Interface mutations in a minibinder designed against a MerR family regulator

The starting design is a 67-residue, three-helix minibinder modelled against a MerR family transcriptional regulator from a candidate division WOR-3 bacterium. Its helices gather around the target's leucine-rich final helix, while a loop and the third helix also reach earlier parts of the target chain.

Target sequence: MKEKKFYSLSEACRILRVPAYTLRYWEKEFEFKFERNSAGRRIISDEQLKKLELIQHLLHREKMTIKGAKKKLQAMNSRSVEVPQAKDGREILLWLKKELIALRTTLEAGP

Starting binder: SPRDIAKAERMIDIVDEQLENGGSEQNAKKALALILYIINGKDYSPLSLDNLEISFELAKAEMEAAQ

Backbone model:
């Protein structure tokens, strides 16, 4: 049996700490298409909520403009970012250690 | 710089500590959030694990470019 988590617009607003008009604006600007339930109300998938979470962080915590956030998200797609699909925290930590060792080596070499 | 190298070493120690603590998904989230705080001075802990990993890749790329 499939158990997919969906959020109402109000739940998403509460989680993301933004007003509803902001999420509607982001839906348009970032070209989301929120699904609708049988009553015609917007529902937001867990995947969409994760993308909105990143958008909120880029705009509010990193102080990017809408255009800047769109550009950064597009750069991520073109880099073929390989985020582990496994749920194994150990695999993620080992990947992270490898990346940090490489970073240290780069920093030690200097410009 | 010696400061940046010390940051990298501290970040590696954080990962080793979280591996020793069991290496759960929560350990991975904690490690990523702490590392991002070291790199950017900002609290990334509210982000999902997927978004934390993406944010780390971006932060690492920016740190390397600034060198």
């Amino acid at each position: 049996m499939k158990e997919k988590k969906f959020y109402s617009l109000s739940e998403a607003c509460r989680i993301l700490r933004v007003p509803a008009y902001t999420l509607r604006y982001w839906e348009k600007e970032f070209e989301f298409k929120f699904e609708r339930n049988s009553a015609g109300r917007r529902i937001i998938s867990d995947e969409q909520l994760k993308k909105l979470e990143l958008i909120q962080h880029l705009l509010h915590r990193e102080k990017m403009t809408i255009k800047g956030a769109k550009k950064k998200l597009q750069a991520m797609n073109s880099r073929s970012v390989e985020v582990p699909q496994a749920k194994d925290g150990r695999e993620i930590l080992l990947w992270l250690k490898k990346e940090l060792i490489a970073l240290r080596t780069t920093l030690e070499a200097g410009p | 710089s010696p400061r940046d190298i010390a940051k990298a070493e501290r970040m590696i120690d954080i990962v080793d500590e979280q591996l020793e603590n069991g290496g759960s998904e929560q350990n991975a989230k904690k490690a990523l959030a702490l590392i991002l705080y070291i790199i950017n001075g900002k609290d990334y802990s509210p982000l999902s694990l997927d978004n934390l990993e993406i944010s780390f890749e971006l932060a690492k790329a920016e740190m390397e470019a600034a060198q």

All structures and outcomes here are computed, and none has been checked by experiment. Each design mutates the template, meaning the best binder so far, and replaces it only by improving on it. Residues belong to the binder unless assigned to the target.

The first design carries L19E/P46D. Leu19 lies against target Arg90, Leu93 and Leu94, while Pro46 grazes target Glu53 and Arg61. The pair enhances predicted affinity and enters the template. Glu19 keeps only target Leu93 and Asp46 finds no steady partner, so the contacts do not explain the gain.

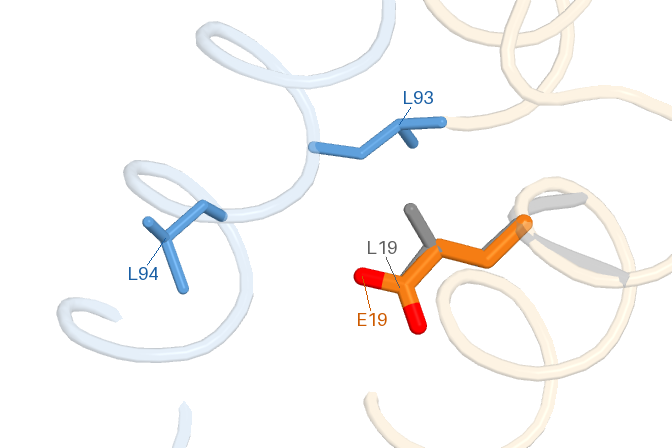
L19E beside target Leu93 and Leu94, with the old side chain gray, the new one orange and target residues blue. Dashes in these pictures mark polar contacts in a single prediction; the text counts only contacts that most of the models share.

L49P/K60Q alters helix 3, where Leu49 meets target Ile92 and Lys60 forms a salt bridge with target Glu99. The model expects binding to fall sharply. Pro49 loses contact and Gln60 only brushes the glutamate. Proline, lacking a backbone amide hydrogen, may also disturb the local structure.

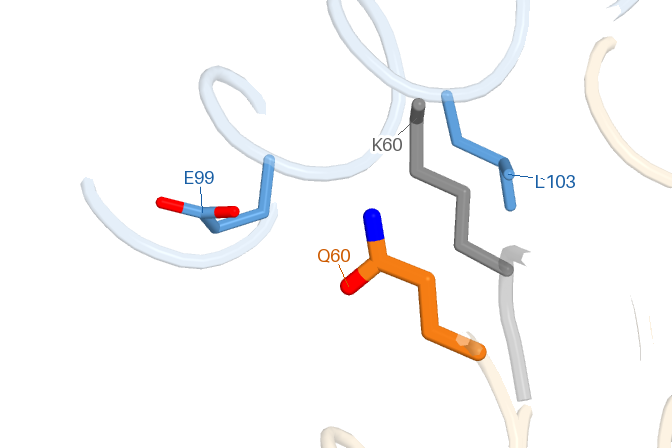
K60Q beside target Glu99 and Leu103.

D50E/N51D changes helix 3 residues that have no stable target contact in this template. The mutant's predicted binding is diminished. Neither replacement finds a partner and the binder shifts position, possibly because of the added negative charge.

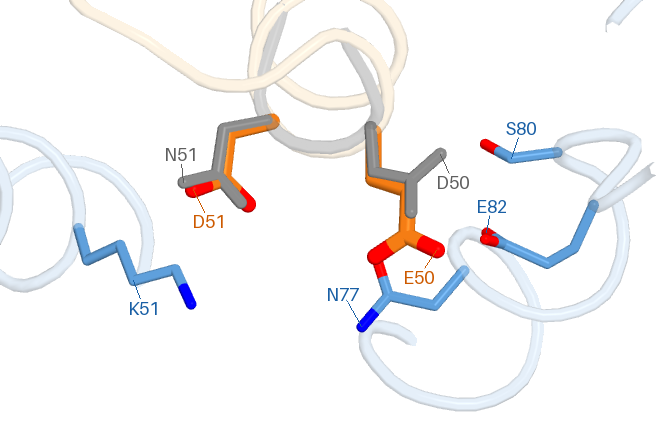
D50E/N51D with target Lys51, Asn77, Ser80 and Glu82.

L49P/M63L replaces Leu49, on target Ile92, and Met63, on target Leu103. With these mutations, the binder is predicted to hold the target far less firmly. Leu63 preserves its contact whereas Pro49 again has none, making the proline the likelier cause.

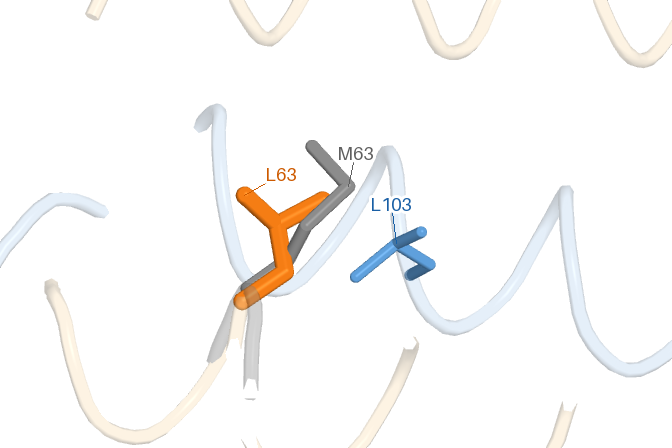
M63L beside target Leu103.

E64A/A66L lies late in helix 3, where Glu64 rests on target Leu103 and Ala66 has no partner. This design is expected to underperform the template. Ala64 hardly reaches the target and Leu66 adds no contact, suggesting that the longer side chain at 64 provides useful packing.

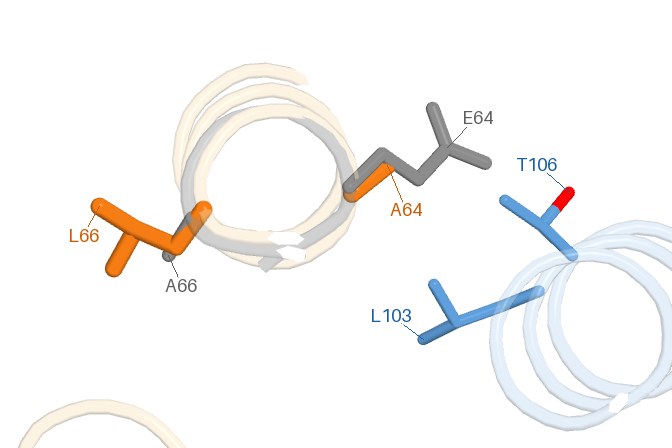
E64A/A66L with target Leu103 and Thr106.

D46Y/Q67M replaces the unengaged loop residue Asp46 and the terminal Gln67, which hydrogen-bonds to the backbone of target Leu107. The substitutions reduce predicted affinity. Tyr46 gains a hydrogen bond to target His57, but Met67 offers only packing, and its lost backbone bond may outweigh that gain.

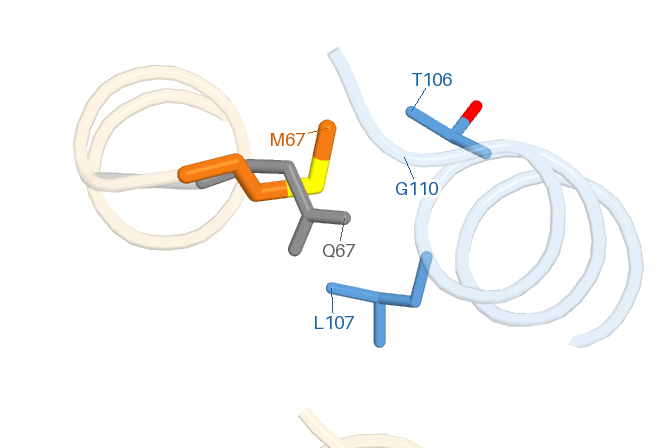
Q67M beside target Thr106, Leu107 and Gly110.

K60H/E62R changes Lys60, paired with target Glu99, and the binder's Glu62, currently unpaired. The model expects binding to fall. Arg62 forms a salt bridge with target Glu62, while His60 hydrogen-bonds to target Glu99. A mostly neutral histidine probably substitutes poorly for the charged lysine.

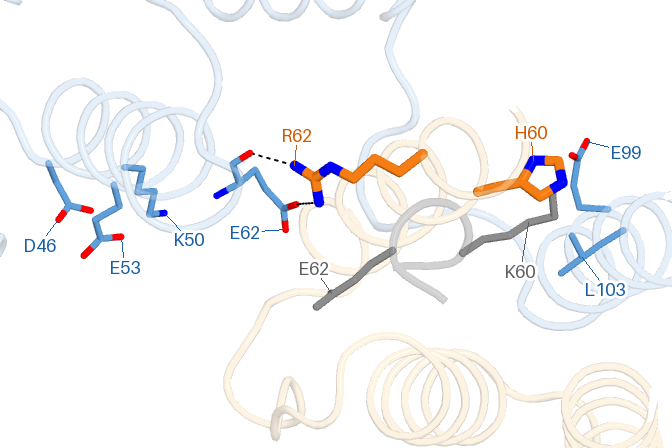
K60H/E62R with target residues including Glu62, Glu99 and Leu103.

Q18G/E53L replaces Gln18, which touches target Leu93, and the binder's Glu53, which lies against target Val83, Pro84 and Trp95. Predicted binding is enhanced, and this mutant becomes the template. Gly18 makes little contact, whereas Leu53 retains the same nonpolar neighbours. Leucine plausibly suits them because it avoids the cost of stripping water from a carboxylate.

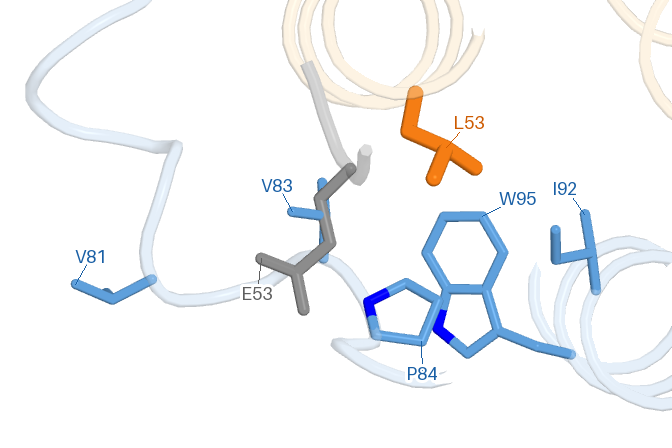
E53L among target Val81, Val83, Pro84, Ile92 and Trp95.

D16S/E64A changes Asp16, salt-bridged to target Lys97, and Glu64, which contacts target Leu103 and Thr106. With both mutations, the modelled binder holds less firmly. The bridge and the packing disappear, and contacts near the start of helix 1 rearrange. Either mutation could be responsible.

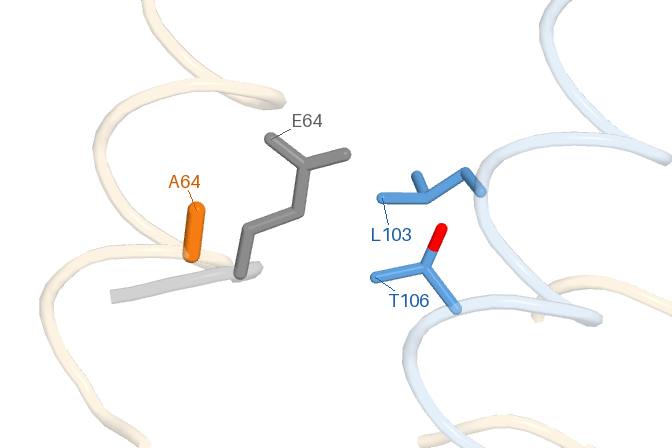
E64A beside target Leu103 and Thr106.

E9R/M63L replaces Glu9, near the similarly charged target Glu108, and Met63, now only skimming target Leu103 and Leu107. The design is expected to track the template closely and is not retained. Leu63 settles against target Leu103, but Arg9 approaches target Arg104, apparently trading one repulsion for another.

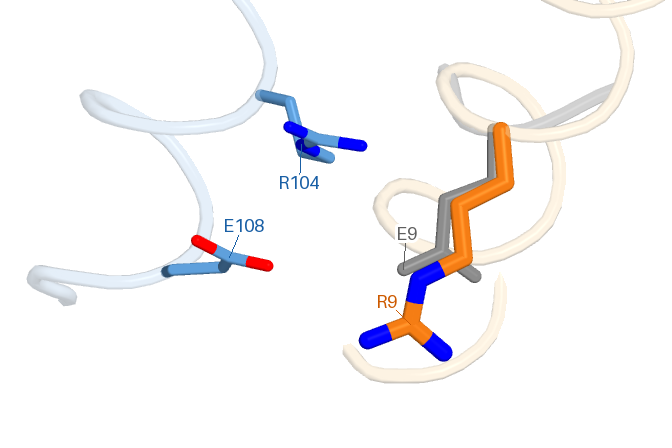
E9R with target Arg104 and Glu108.

E19D/E64K alters Glu19, on target Leu93, and Glu64, on target Leu103 and Thr106. The pair reduces computed affinity. The shorter Asp19 loses contact, Lys64 keeps only the leucine, and helix 1 contacts rearrange, so the penalty may be shared.

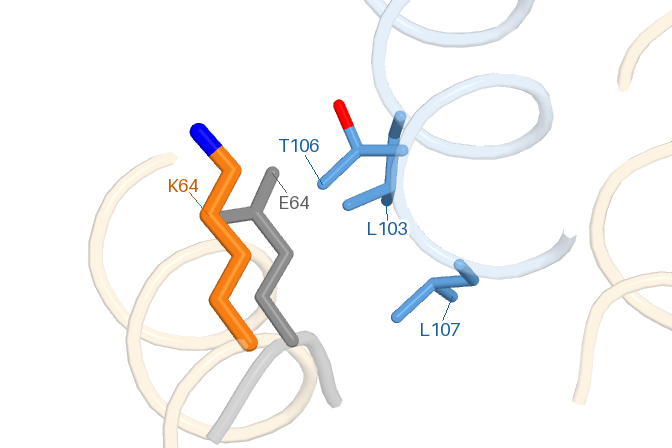
E64K beside target Leu103, Thr106 and Leu107.

I35T/S55R changes Ile35, which meets target Leu96 from helix 2, and Ser55, lightly touching target Leu54 and Met76. The model expects binding to fall steeply. Thr35 makes scant contact, Arg55 pairs with target Glu62 but nears target Lys72, and Ser48 loses its hydrogen bonding to target Glu53. Lost nonpolar packing and a disturbed loop probably outweigh the new salt bridge.

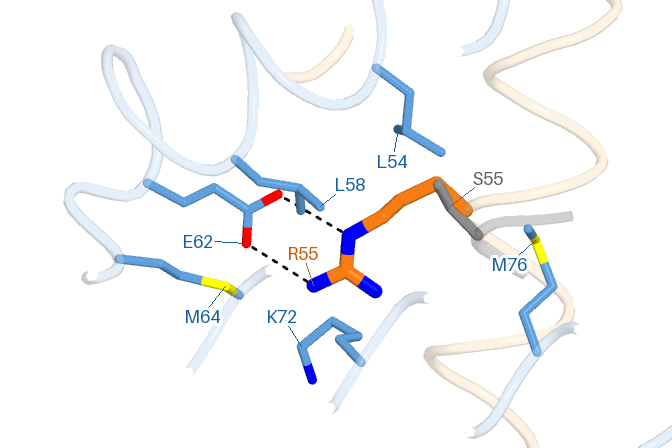
S55R among target residues including Leu54, Glu62, Lys72 and Met76.

K42N/I54W replaces Lys42, a loop residue against target Glu62, and Ile54, which contacts target Met76, Ser80 and Val83. The mutant's predicted binding is greatly diminished. Asn42 retains its neighbour, but Trp54 keeps only the methionine, suggesting that its large ring fits poorly.

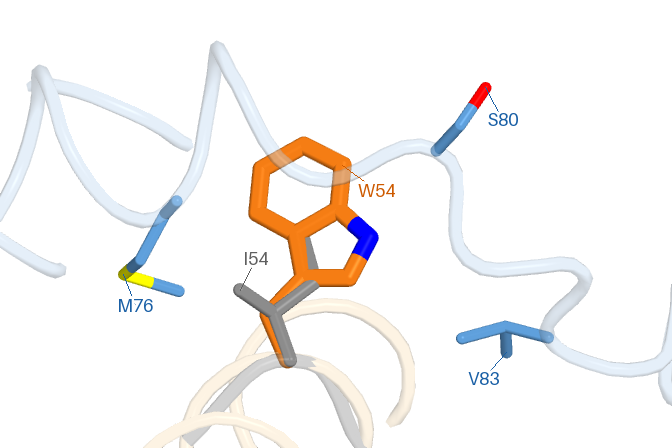
I54W with target Met76, Ser80 and Val83.

K42V/E57K changes Lys42, still against target Glu62, and Glu57, which lies on target Trp95 near target Glu82 and Glu99. With these mutations, the binder is predicted to hold more firmly, and both join the template. Val42 touches target Arg61 and Glu62, while Lys57 forms salt bridges with target Glu82 and Glu99. Turning repulsion into attraction is the likely benefit, although the valine may contribute.

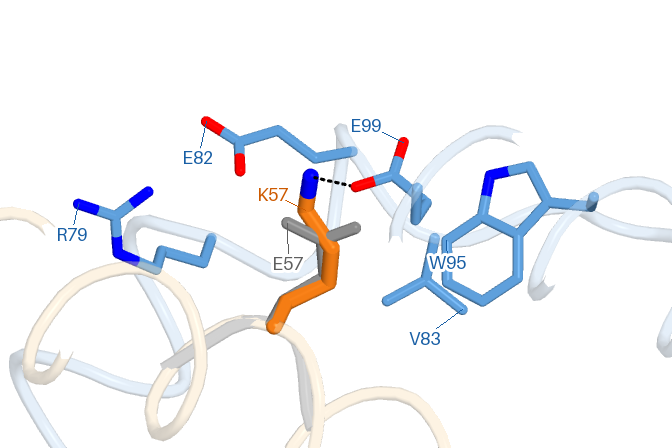
E57K among target Arg79, Glu82, Val83, Trp95 and Glu99.

E9R/I54F alters Glu9, beside target Arg104 and Glu108, and Ile54, on target Met76 and Ser80. This design is expected to fall short of the template. Arg9 now pairs with target Glu108, but Phe54 moves to target Val81 and Val83, and Lys57 loses target Glu82. Aromatic bulk at 54 again seems unfavorable.

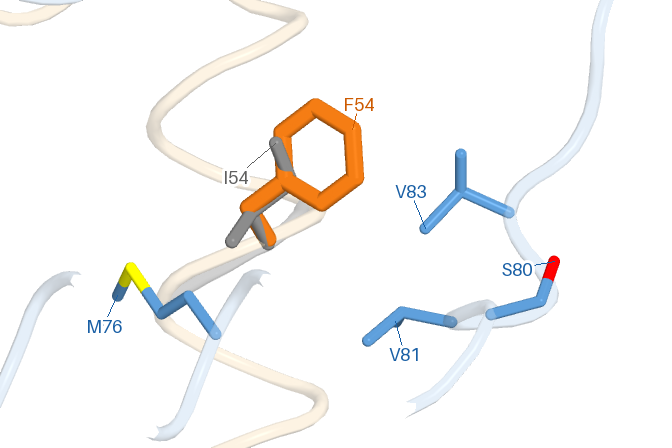
I54F with target Met76, Ser80, Val81 and Val83.

D50T/F56V replaces Asp50, paired with target Lys50, and Phe56, seated against target Trp95, Leu96, Glu99 and Leu100. The substitutions greatly reduce predicted affinity. Thr50 cannot form the salt bridge, and Val56 reaches only target Trp95 and Leu96, probably leaving space that the ring had filled.

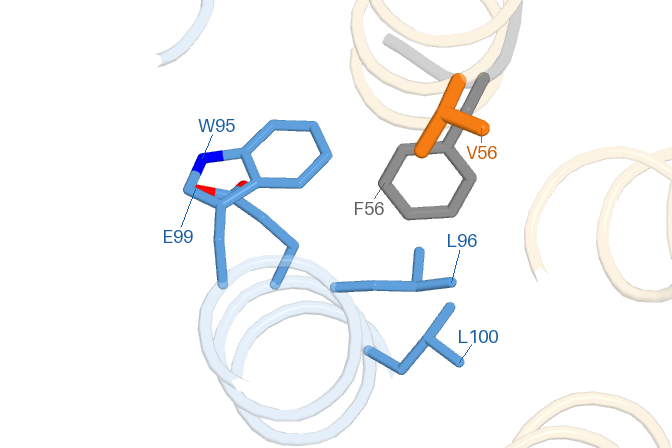
F56V among target Trp95, Leu96, Glu99 and Leu100.

E9D/A31L changes Glu9, resting on target Arg104, and Ala31, just within reach of target Leu93. The model expects binding to hold about level, so the template stands. Asp9 forms a salt bridge with the arginine and Leu31 meets the leucine, but Val15 loses target Leu93 and Lys97, perhaps cancelling the gains.

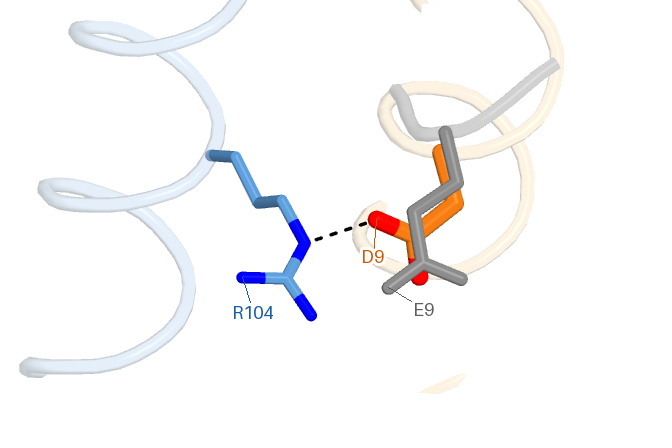
E9D beside target Arg104.

L32I/N51E alters Leu32, on target Leu96, and Asn51, now hydrogen-bonded to target Glu53 and the backbone of target Lys50. Predicted binding is severely diminished. Ile32 makes only glancing contact, and Glu51 places a negative charge beside target Glu53 without being able to donate those hydrogen bonds. Both effects probably matter.

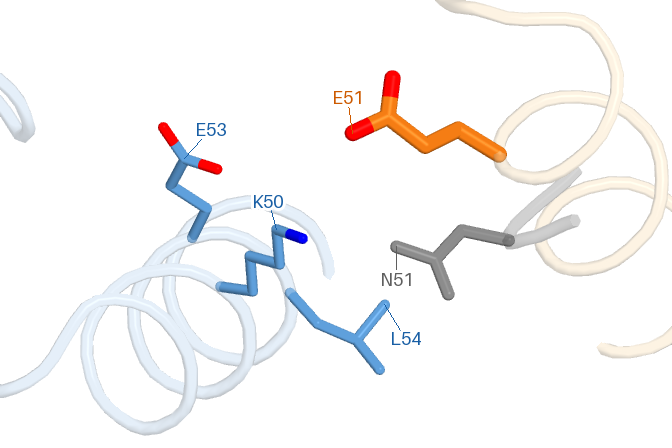
N51E with target Lys50, Glu53 and Leu54.

E19W/D50W replaces Glu19, against target Leu93, and Asp50, salt-bridged to target Lys50. The modelled binder holds about as firmly, leaving the template unchanged. Trp19 spreads over target Arg90, Leu93 and Leu94, and Trp50 over target Lys50 and Val83. The broader packing may simply offset the lost bridge.

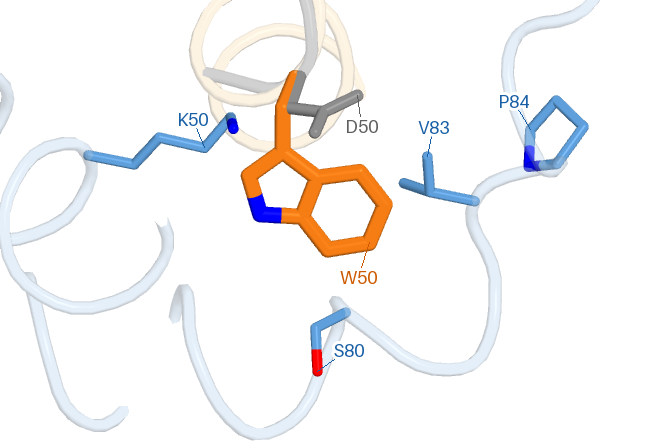
D50W with target Lys50, Ser80, Val83 and Pro84.

The best design overall is therefore Q18G/L19E/K42V/P46D/E53L/E57K. Its interface is confidently modelled, and its predicted binding is far better than that of the starting design.

Final binder: SPRDIAKAERMIDIVDEGEENGGSEQNAKKALALILYIINGVDYSDLSLDNLLISFKLAKAEMEAAQ

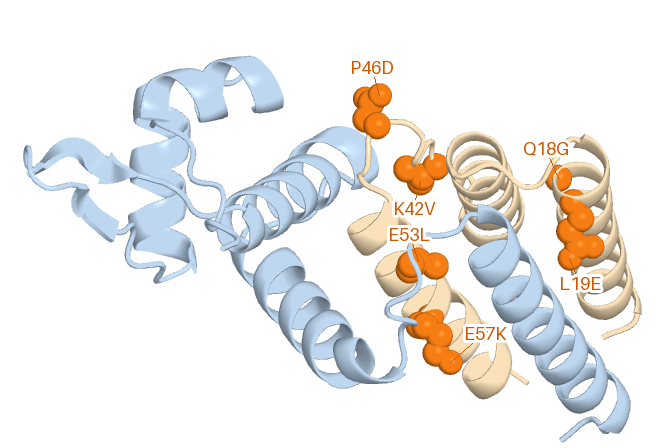
The final complex, with the target pale blue, the binder pale orange and side chains that differ from the start as orange spheres.

The predictions favor a binder that covers the target's final helix with nonpolar side chains, although paired mutations leave each position's role an inference. Leu32 and Ile35 meet target Leu96, Leu49 meets target Ile92, and the ring of Phe56 spans target Trp95 to Leu100. Leucine appears to suit position 53, beside target Val83, Pro84 and Trp95, and isoleucine suits position 54, against target Met76.

Around this core, the predictions favor complementary polar groups: lysines at 57 and 60 for the acidic patch of target Glu82 and Glu99, Asp16 for target Lys97, and the hydrogen-bond donors Ser48 and Asn51 for target Glu53. Glu64 also seems worth keeping, while positions 9, 19 and 50 tolerate some variation. They disfavor proline at 49, aromatic residues at 54, a small side chain at 56 and acids at 51. A new salt bridge gives no predicted assurance of improvement when established contacts are lost alongside it.